Mutations in a minibinder against a Bacteroides SiaC family protein

The starting design is a 93-residue minibinder with the sequence: NPEFSLENLSEDQQRKLFEGELEFGSPEFQEFLKALGKKVKEGNQELIEEALAYFDSELLEEILEYFKGSPEEFIKLLEKKIKIMKRIEESLQ

Its target is a SiaC family regulatory phosphoprotein domain-containing protein from unclassified Bacteroides: MEILQIPEKNHTPRILLDPGAGIFEFEGISLPEDLFAFYMPVLEWLDAYLAAIRKVENQFSFPAPKVSFKMTYYNSGSVRMLIFILQKLRMIADIQTDTVIDWYYEEEDLHILENGKDLAELTGVTFQFKVLKD

Structure prediction before any mutation:
């Protein structure tokens, strides 16, 4: 599987999906003008990854990913896409049981922490909650 | 327009549901959830459409399989998840 890399822009997050390194990163602000055009490649990539790890011949091809969410601001449309992403990550974690998913928040933005707790309840993911230190 | 309910689904739609062949966002899956919503919670079309927008077909198929033969329990689960989602959306205002 190839690496998916989307650079950060003014109103869209940086996204890195590196299956060989086992590093999945979602960082920044999510206010895309075209929600589906931005997120569909991410969802399609995750579906392909999930299909790949379900095959017995691929059992050791990919390390369990270390996933991080460092989202600082997002609208309701982006939350809907995050729910779909988290649902796929839950399925990945069910197969690759060493998967770690970090949800970062700033101490002054406790609503981001509470969003993470609600998203975990909604999707069934287990987050490690971490404070952003910058 | 005819009323949608589980008893009004075609035999092909019922087979697709039980065999897990319905896809999130498909017209057939939307019609199934509309029928459930109408049967359990009158006029709750908006809630069912919101559920379809927040959950992909694989998760919804897993939930339907768990609650096979109990559409009321499935609708209660959807209502719970939608309530959580609305709490998140309100926090973004």

All structures and binding effects described here are computed, not measured.

Binder helix 5 lays I84, M85, I88 and L92 along a largely nonpolar target surface that includes Y74, V79, I83, L119 and L122. Binder Y54, on helix 3, rests against target R80, while helix 4 reaches target Q87, R90 and M91. Each mutant is compared with its parent, the best design so far.

Mutant 1. R87F replaces a helix 5 arginine that forms salt bridges with target D118 and E121. The mutation is predicted to weaken binding and is dropped. No reliable pose emerges, plausibly because phenylalanine cannot pair with these acidic residues.

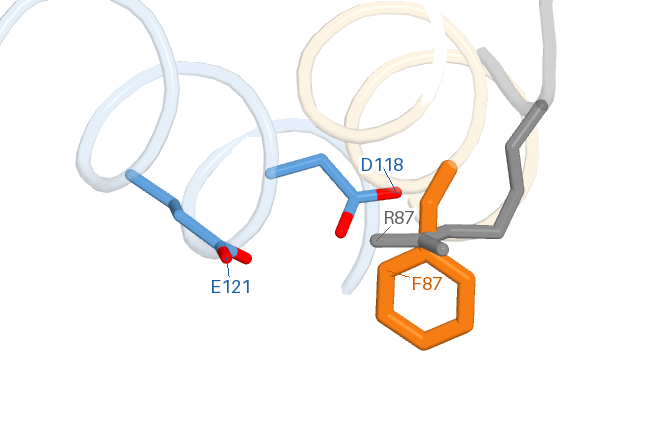
R87F overlaid on the parent's pose near target D118 and E121, with the old side chain gray, the new one orange and target residues blue. Dashes in these pictures mark polar contacts in a single prediction; the text counts only contacts that most of the models share.

Mutant 2. L52F+E62F+I84V+L92P alters helices 3, 4 and 5. L52 has no stable target contact, E62 pairs with target R90, I84 touches target D118, E121 and L122, and L92 meets target Y74, N75 and S76. Predicted affinity sinks below the parent's, and the binder cannot be placed with confidence. A lost salt bridge, reduced packing or helix disruption by proline could each contribute.

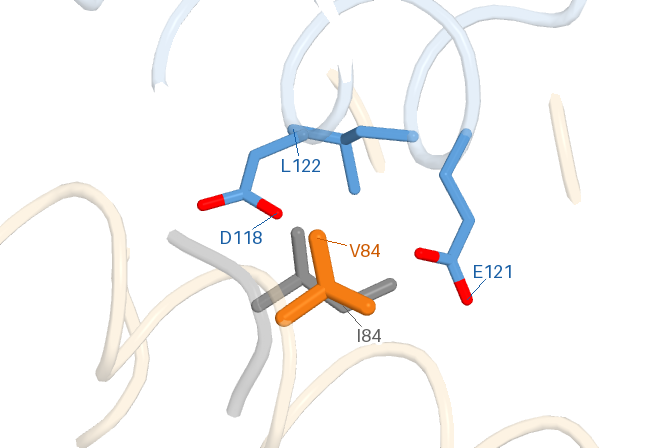
I84V with target D118, E121 and L122.

Mutant 3. Q14K changes a helix 1 glutamine that has no consistent target partner. Relative to the parent, it makes a far better predicted binder and is carried forward. The pose shifts: K14 lies against target F36, binder R15 pairs with target D34, and binder F18 meets target G77 and R80. Recruiting helix 1 probably outweighs the contacts lost by binder D56 and L92.

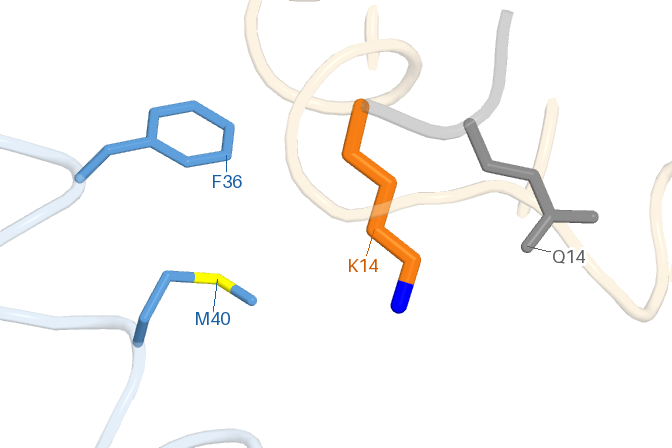
Q14K with target F36 and M40, the old binder overlaid on the new pose.

Mutant 4. K14E+R15Y+D56E+I88V changes K14 and R15, which both touch target F36, with R15 also bridging to target D34. Loop residue D56 grazes target R80, and I88 contacts target V79, D118 and L119. In the model, this looks like a large step backward, with no dependable pose. Losing positive charge near target D34 is one possible cause among several.

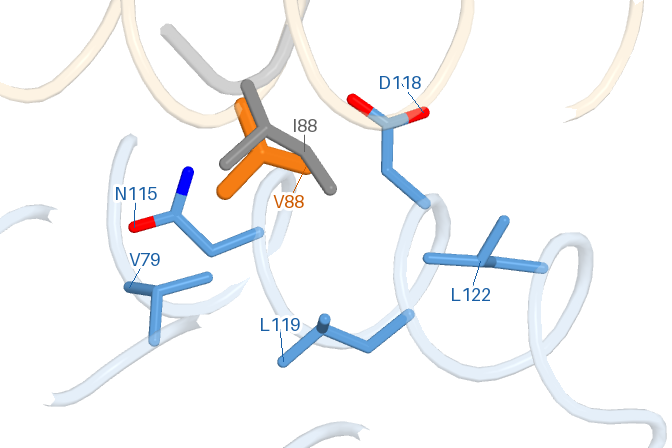
I88V with target V79, N115, D118, L119 and L122.

Mutant 5. K81W replaces a helix 5 lysine that rests on target L122 and hydrogen-bonds to its backbone. The mutation greatly weakens predicted binding. The pose is unresolved, so it is only a guess that the bulky indole fits poorly in this parent.

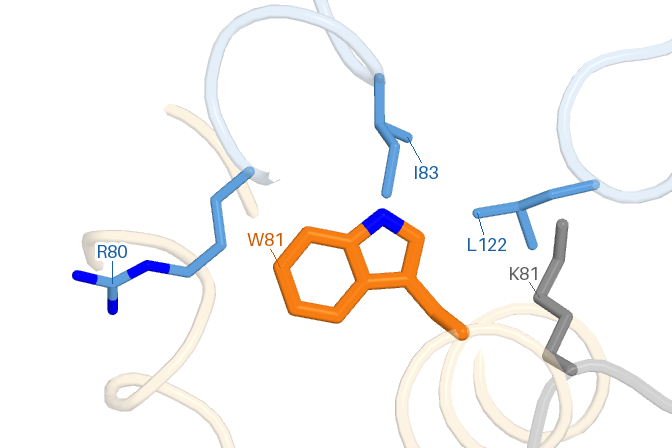
K81W with target R80, I83 and L122.

Mutant 6. E11A+F18N+E46R+Y54Q spans helices 1 and 3. E11 brushes target M40, and E46 brushes target R54 and M91. F18 nestles among target L35, F36, G77, R80, M81 and F84, while Y54 contacts target R80 and F84. Computed affinity falls far below the parent's. N18 retains only target R80, and R46 approaches the like charge of target R90. Lost nonpolar packing and repulsion may both matter.

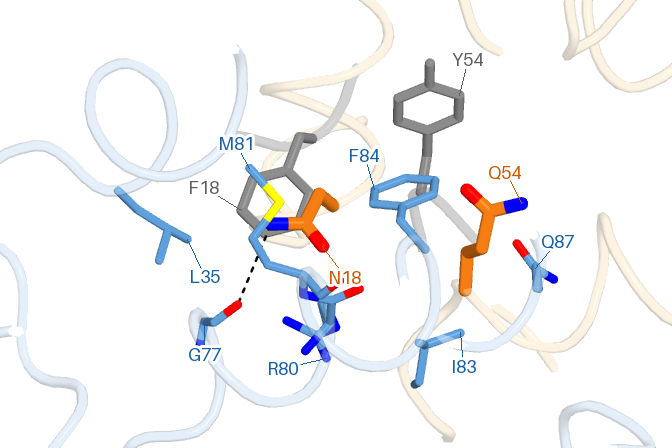
F18N+Y54Q with target L35, G77, R80, M81, I83, F84 and Q87.

Mutant 7. K14H exchanges the helix 1 lysine lying against target F36. The result is a much poorer predicted binder than the parent. H14 finds no lasting contact, the pose shifts, binder R15 loses target D34, and binder F18 leaves target G77 and R80. Lysine's reach and charge seem to position helix 1 as neither histidine nor glutamine does.

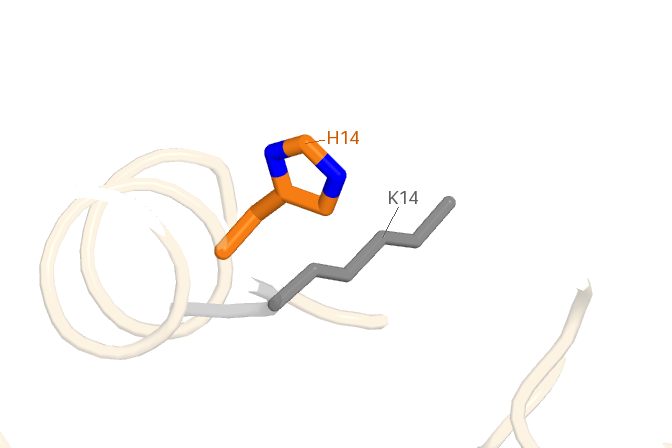
K14H, the old binder overlaid on the new pose, with no target residue near enough to draw.

Mutant 8. Y54F removes the hydroxyl from a helix 3 tyrosine that leans on target F84 and makes a backbone hydrogen bond to target R80. Computationally, it looks like a step backward. F54 keeps the packing but lacks the hydrogen bond, and binder F18 trades target G77 and R80 for M40 and L43. The cost may therefore be partly indirect.

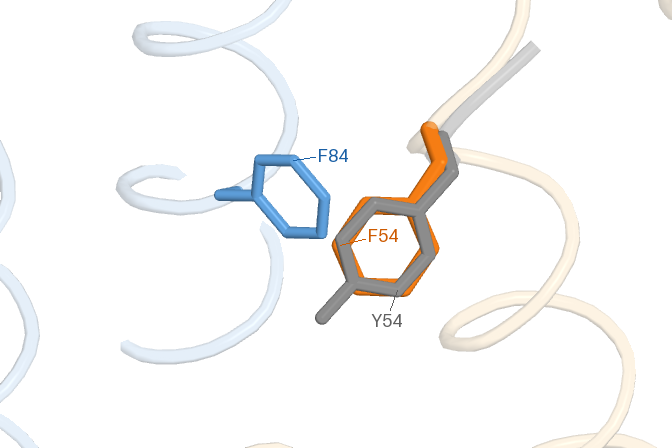
Y54F with target F84.

Mutant 9. F18M+E49Q+A53S+K80M alters the extensively packed F18, two helix 3 residues and one in helix 5. E49 makes a backbone hydrogen bond to target Q87, A53 touches target F84, and K80 touches target E121. The set sharply weakens predicted binding and yields no trustworthy pose. Losing the ring at 18 or adding polarity at 53 could be responsible.

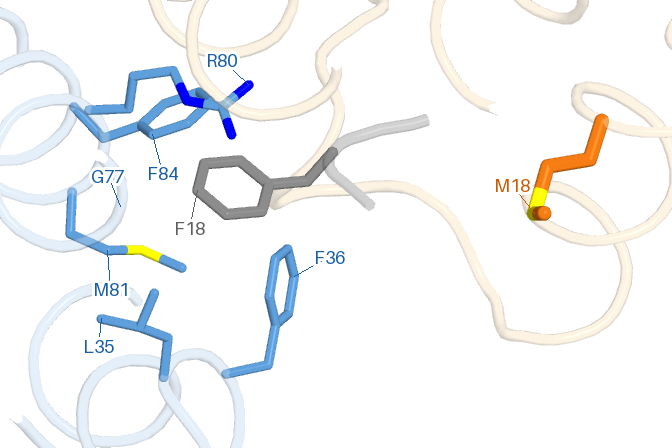
F18M overlaid on the parent's pose, with target L35, F36, G77, R80, M81 and F84.

Mutant 10. E11R reverses the charge of a helix 1 residue that only skims target M40. Predicted affinity rises above the parent's, and the mutation is kept. R11 packs against that methionine and forms a salt bridge with target E44, while binder E50 gains one with target K88. Arginine likely suits this site by offering both a long aliphatic stem and a positive tip.

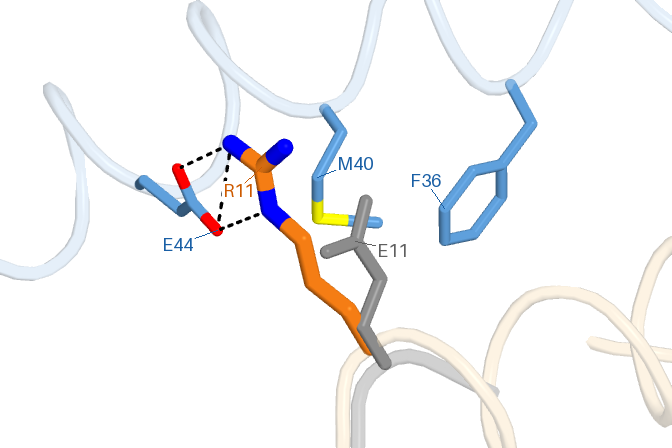
E11R with target F36, M40 and E44.

Mutant 11. K14Q+R15K+A53K+S91N affects three helices. K14 contacts target F36 and M40, R15 target D34 and F36, and A53 target F84, while S91 hydrogen-bonds to target N115. The mutant is modelled as a far poorer binder than the parent, without a settled pose. Undoing Q14K probably contributes, and lysine may crowd position 53.

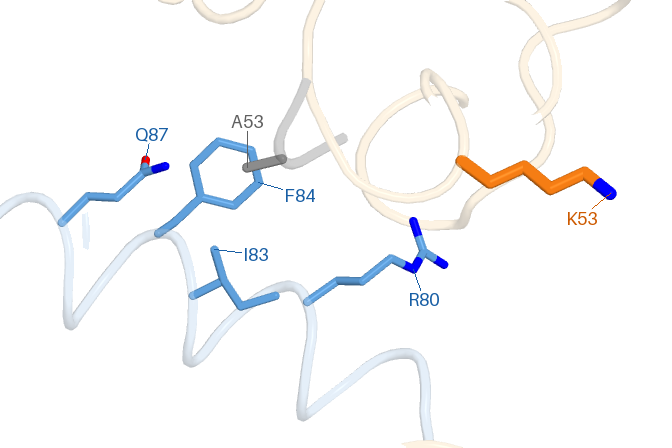
A53K overlaid on the parent's pose, with target R80, I83, F84 and Q87.

Mutant 12. K81W now enters the parent carrying R11, where K81 still rests on target L122. The prediction looks like a major step backward. No convincing pose is available, so contacts cannot explain the loss.

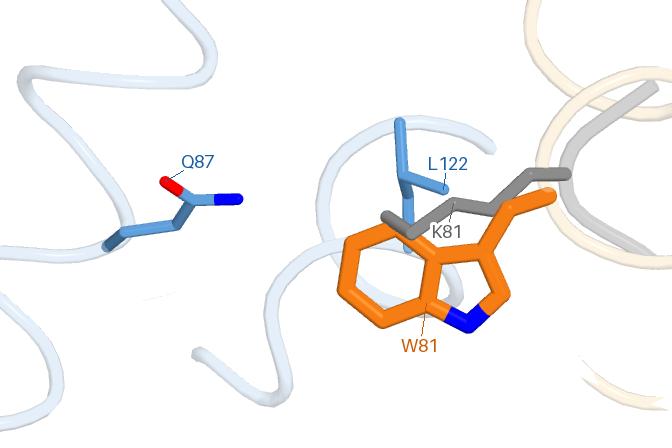
K81W with target Q87 and L122.

Mutant 13. A53D puts a charge on the small helix 3 residue facing target F84. It is expected to weaken binding. D53 instead contacts target Q87 and L122, hydrogen-bonding to the former, and binder R11 loses target M40 and E44. The carboxylate presumably suits the aromatic surface poorly and unsettles other contacts.

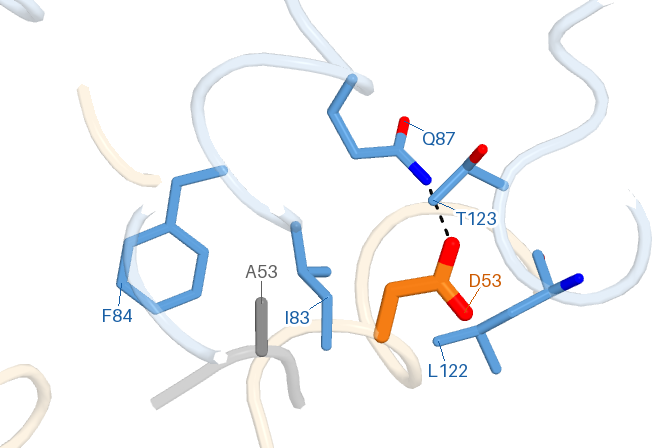
A53D with target I83, F84, Q87, L122 and T123.

Mutant 14. Y54I substitutes a branched aliphatic side chain for the tyrosine contacting target R80 and F84. Modelled affinity drops below the parent's. I54 preserves both contacts, so they do not explain the result. Elsewhere, binder E50 nears the like charge of target D47 and binder F18 loses target G77, which may contribute.

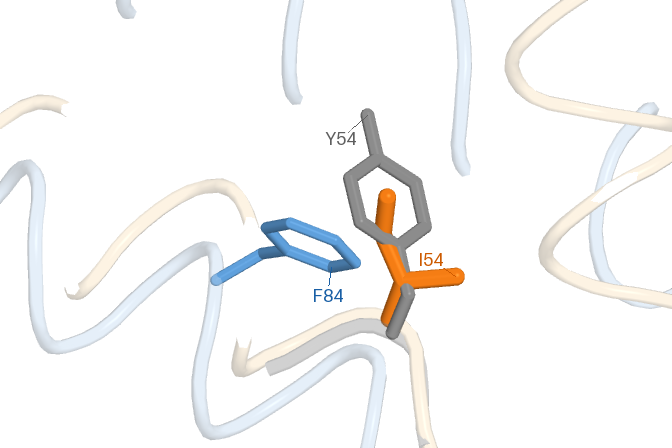
Y54I with target F84.

Mutant 15. F18I+Y54R+R87H+L92F changes F18, set against target L35, G77, R80 and M81, and Y54, beside target R80 and F84. In helix 5, R87 pairs with target D118 and E121, and L92 touches target Y74 and S76. Together the mutations make a much poorer predicted binder. All four new residues contact the target, but H87 forms no salt bridge and binder R15 loses target D34. Poorer charge pairing may outweigh the wider packing of F92.

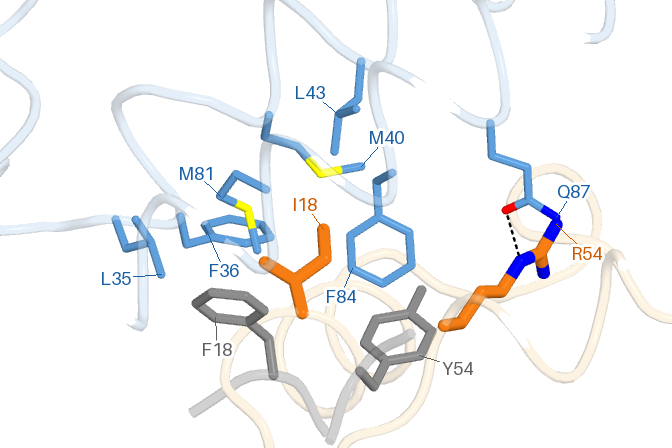
F18I+Y54R with target L35, F36, M40, L43, M81, F84 and Q87.

Mutant 16. N44D+L47Q+E49D+K81W changes loop residue N44 and helix 3 residue L47, neither in regular contact with the target. E49 has a backbone hydrogen bond to target Q87, and K81 touches target L122. In the model, this looks like an improvement, and all four mutations are kept. D49 retains the hydrogen bond, W81 spans target I83 and L122, and binder A53 also reaches target I83, although salt bridges to target K88 and E121 disappear. Because K81W alone harms the same parent, one or more accompanying mutations apparently help accommodate it.

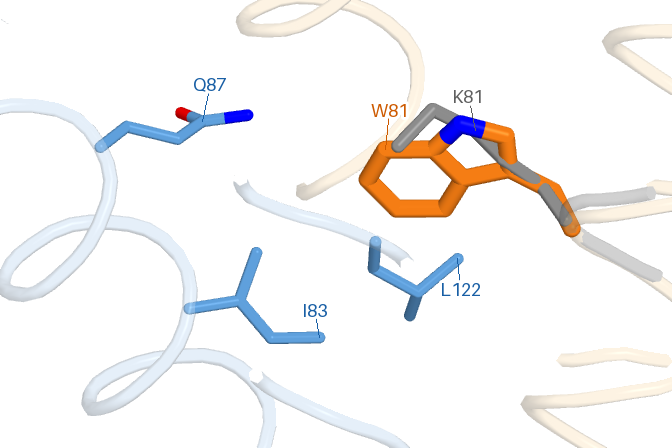
K81W with target I83, Q87 and L122.

Mutant 17. Y54Q places a polar amide where tyrosine meets target F84 and makes its backbone hydrogen bond to target R80. It greatly weakens predicted binding and leaves the pose uncertain. The penalty exceeds those of phenylalanine and isoleucine in earlier parents, suggesting that nonpolar bulk matters here.

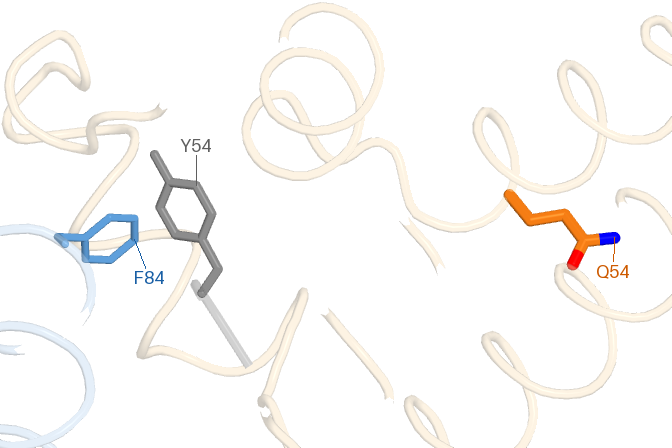
Y54Q overlaid on the parent's pose, with target F84.

The best design is mutant 16, which carries E11R+Q14K+N44D+L47Q+E49D+K81W. It has a confidently modelled interface and is predicted to bind far better than the starting design. Its sequence is: NPEFSLENLSRDQKRKLFEGELEFGSPEFQEFLKALGKKVKEGDQEQIDEALAYFDSELLEEILEYFKGSPEEFIKLLEKWIKIMKRIEESLQ

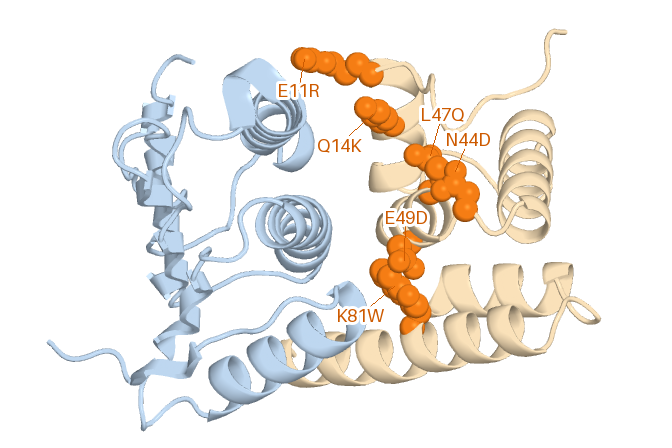
The final complex, with the target pale blue, the binder pale orange and side chains that differ from the start as orange spheres.

For this target, the predictions favor long, positive side chains on binder helix 1: R11, K14 and R15 cover target F36 and M40 and reach the flanking acids D34 and E44. Single mutations support R11 and K14. Beside target F84, the preference is for a small, nonpolar A53 and for tyrosine at 54. Binder F18 supplies broad aromatic packing, though it is only changed in combination. On helix 5, nonpolar I84, M85, I88 and L92 line the surface around target V79, I83 and L122, while binder R87 pairs with target D118.

The predictions disfavor histidine or glutamine at binder position 14, an acid at 11 or 53, phenylalanine at 87, and every tested replacement of Y54, especially glutamine. Tryptophan at 81 is favored only in the company of N44D+L47Q+E49D.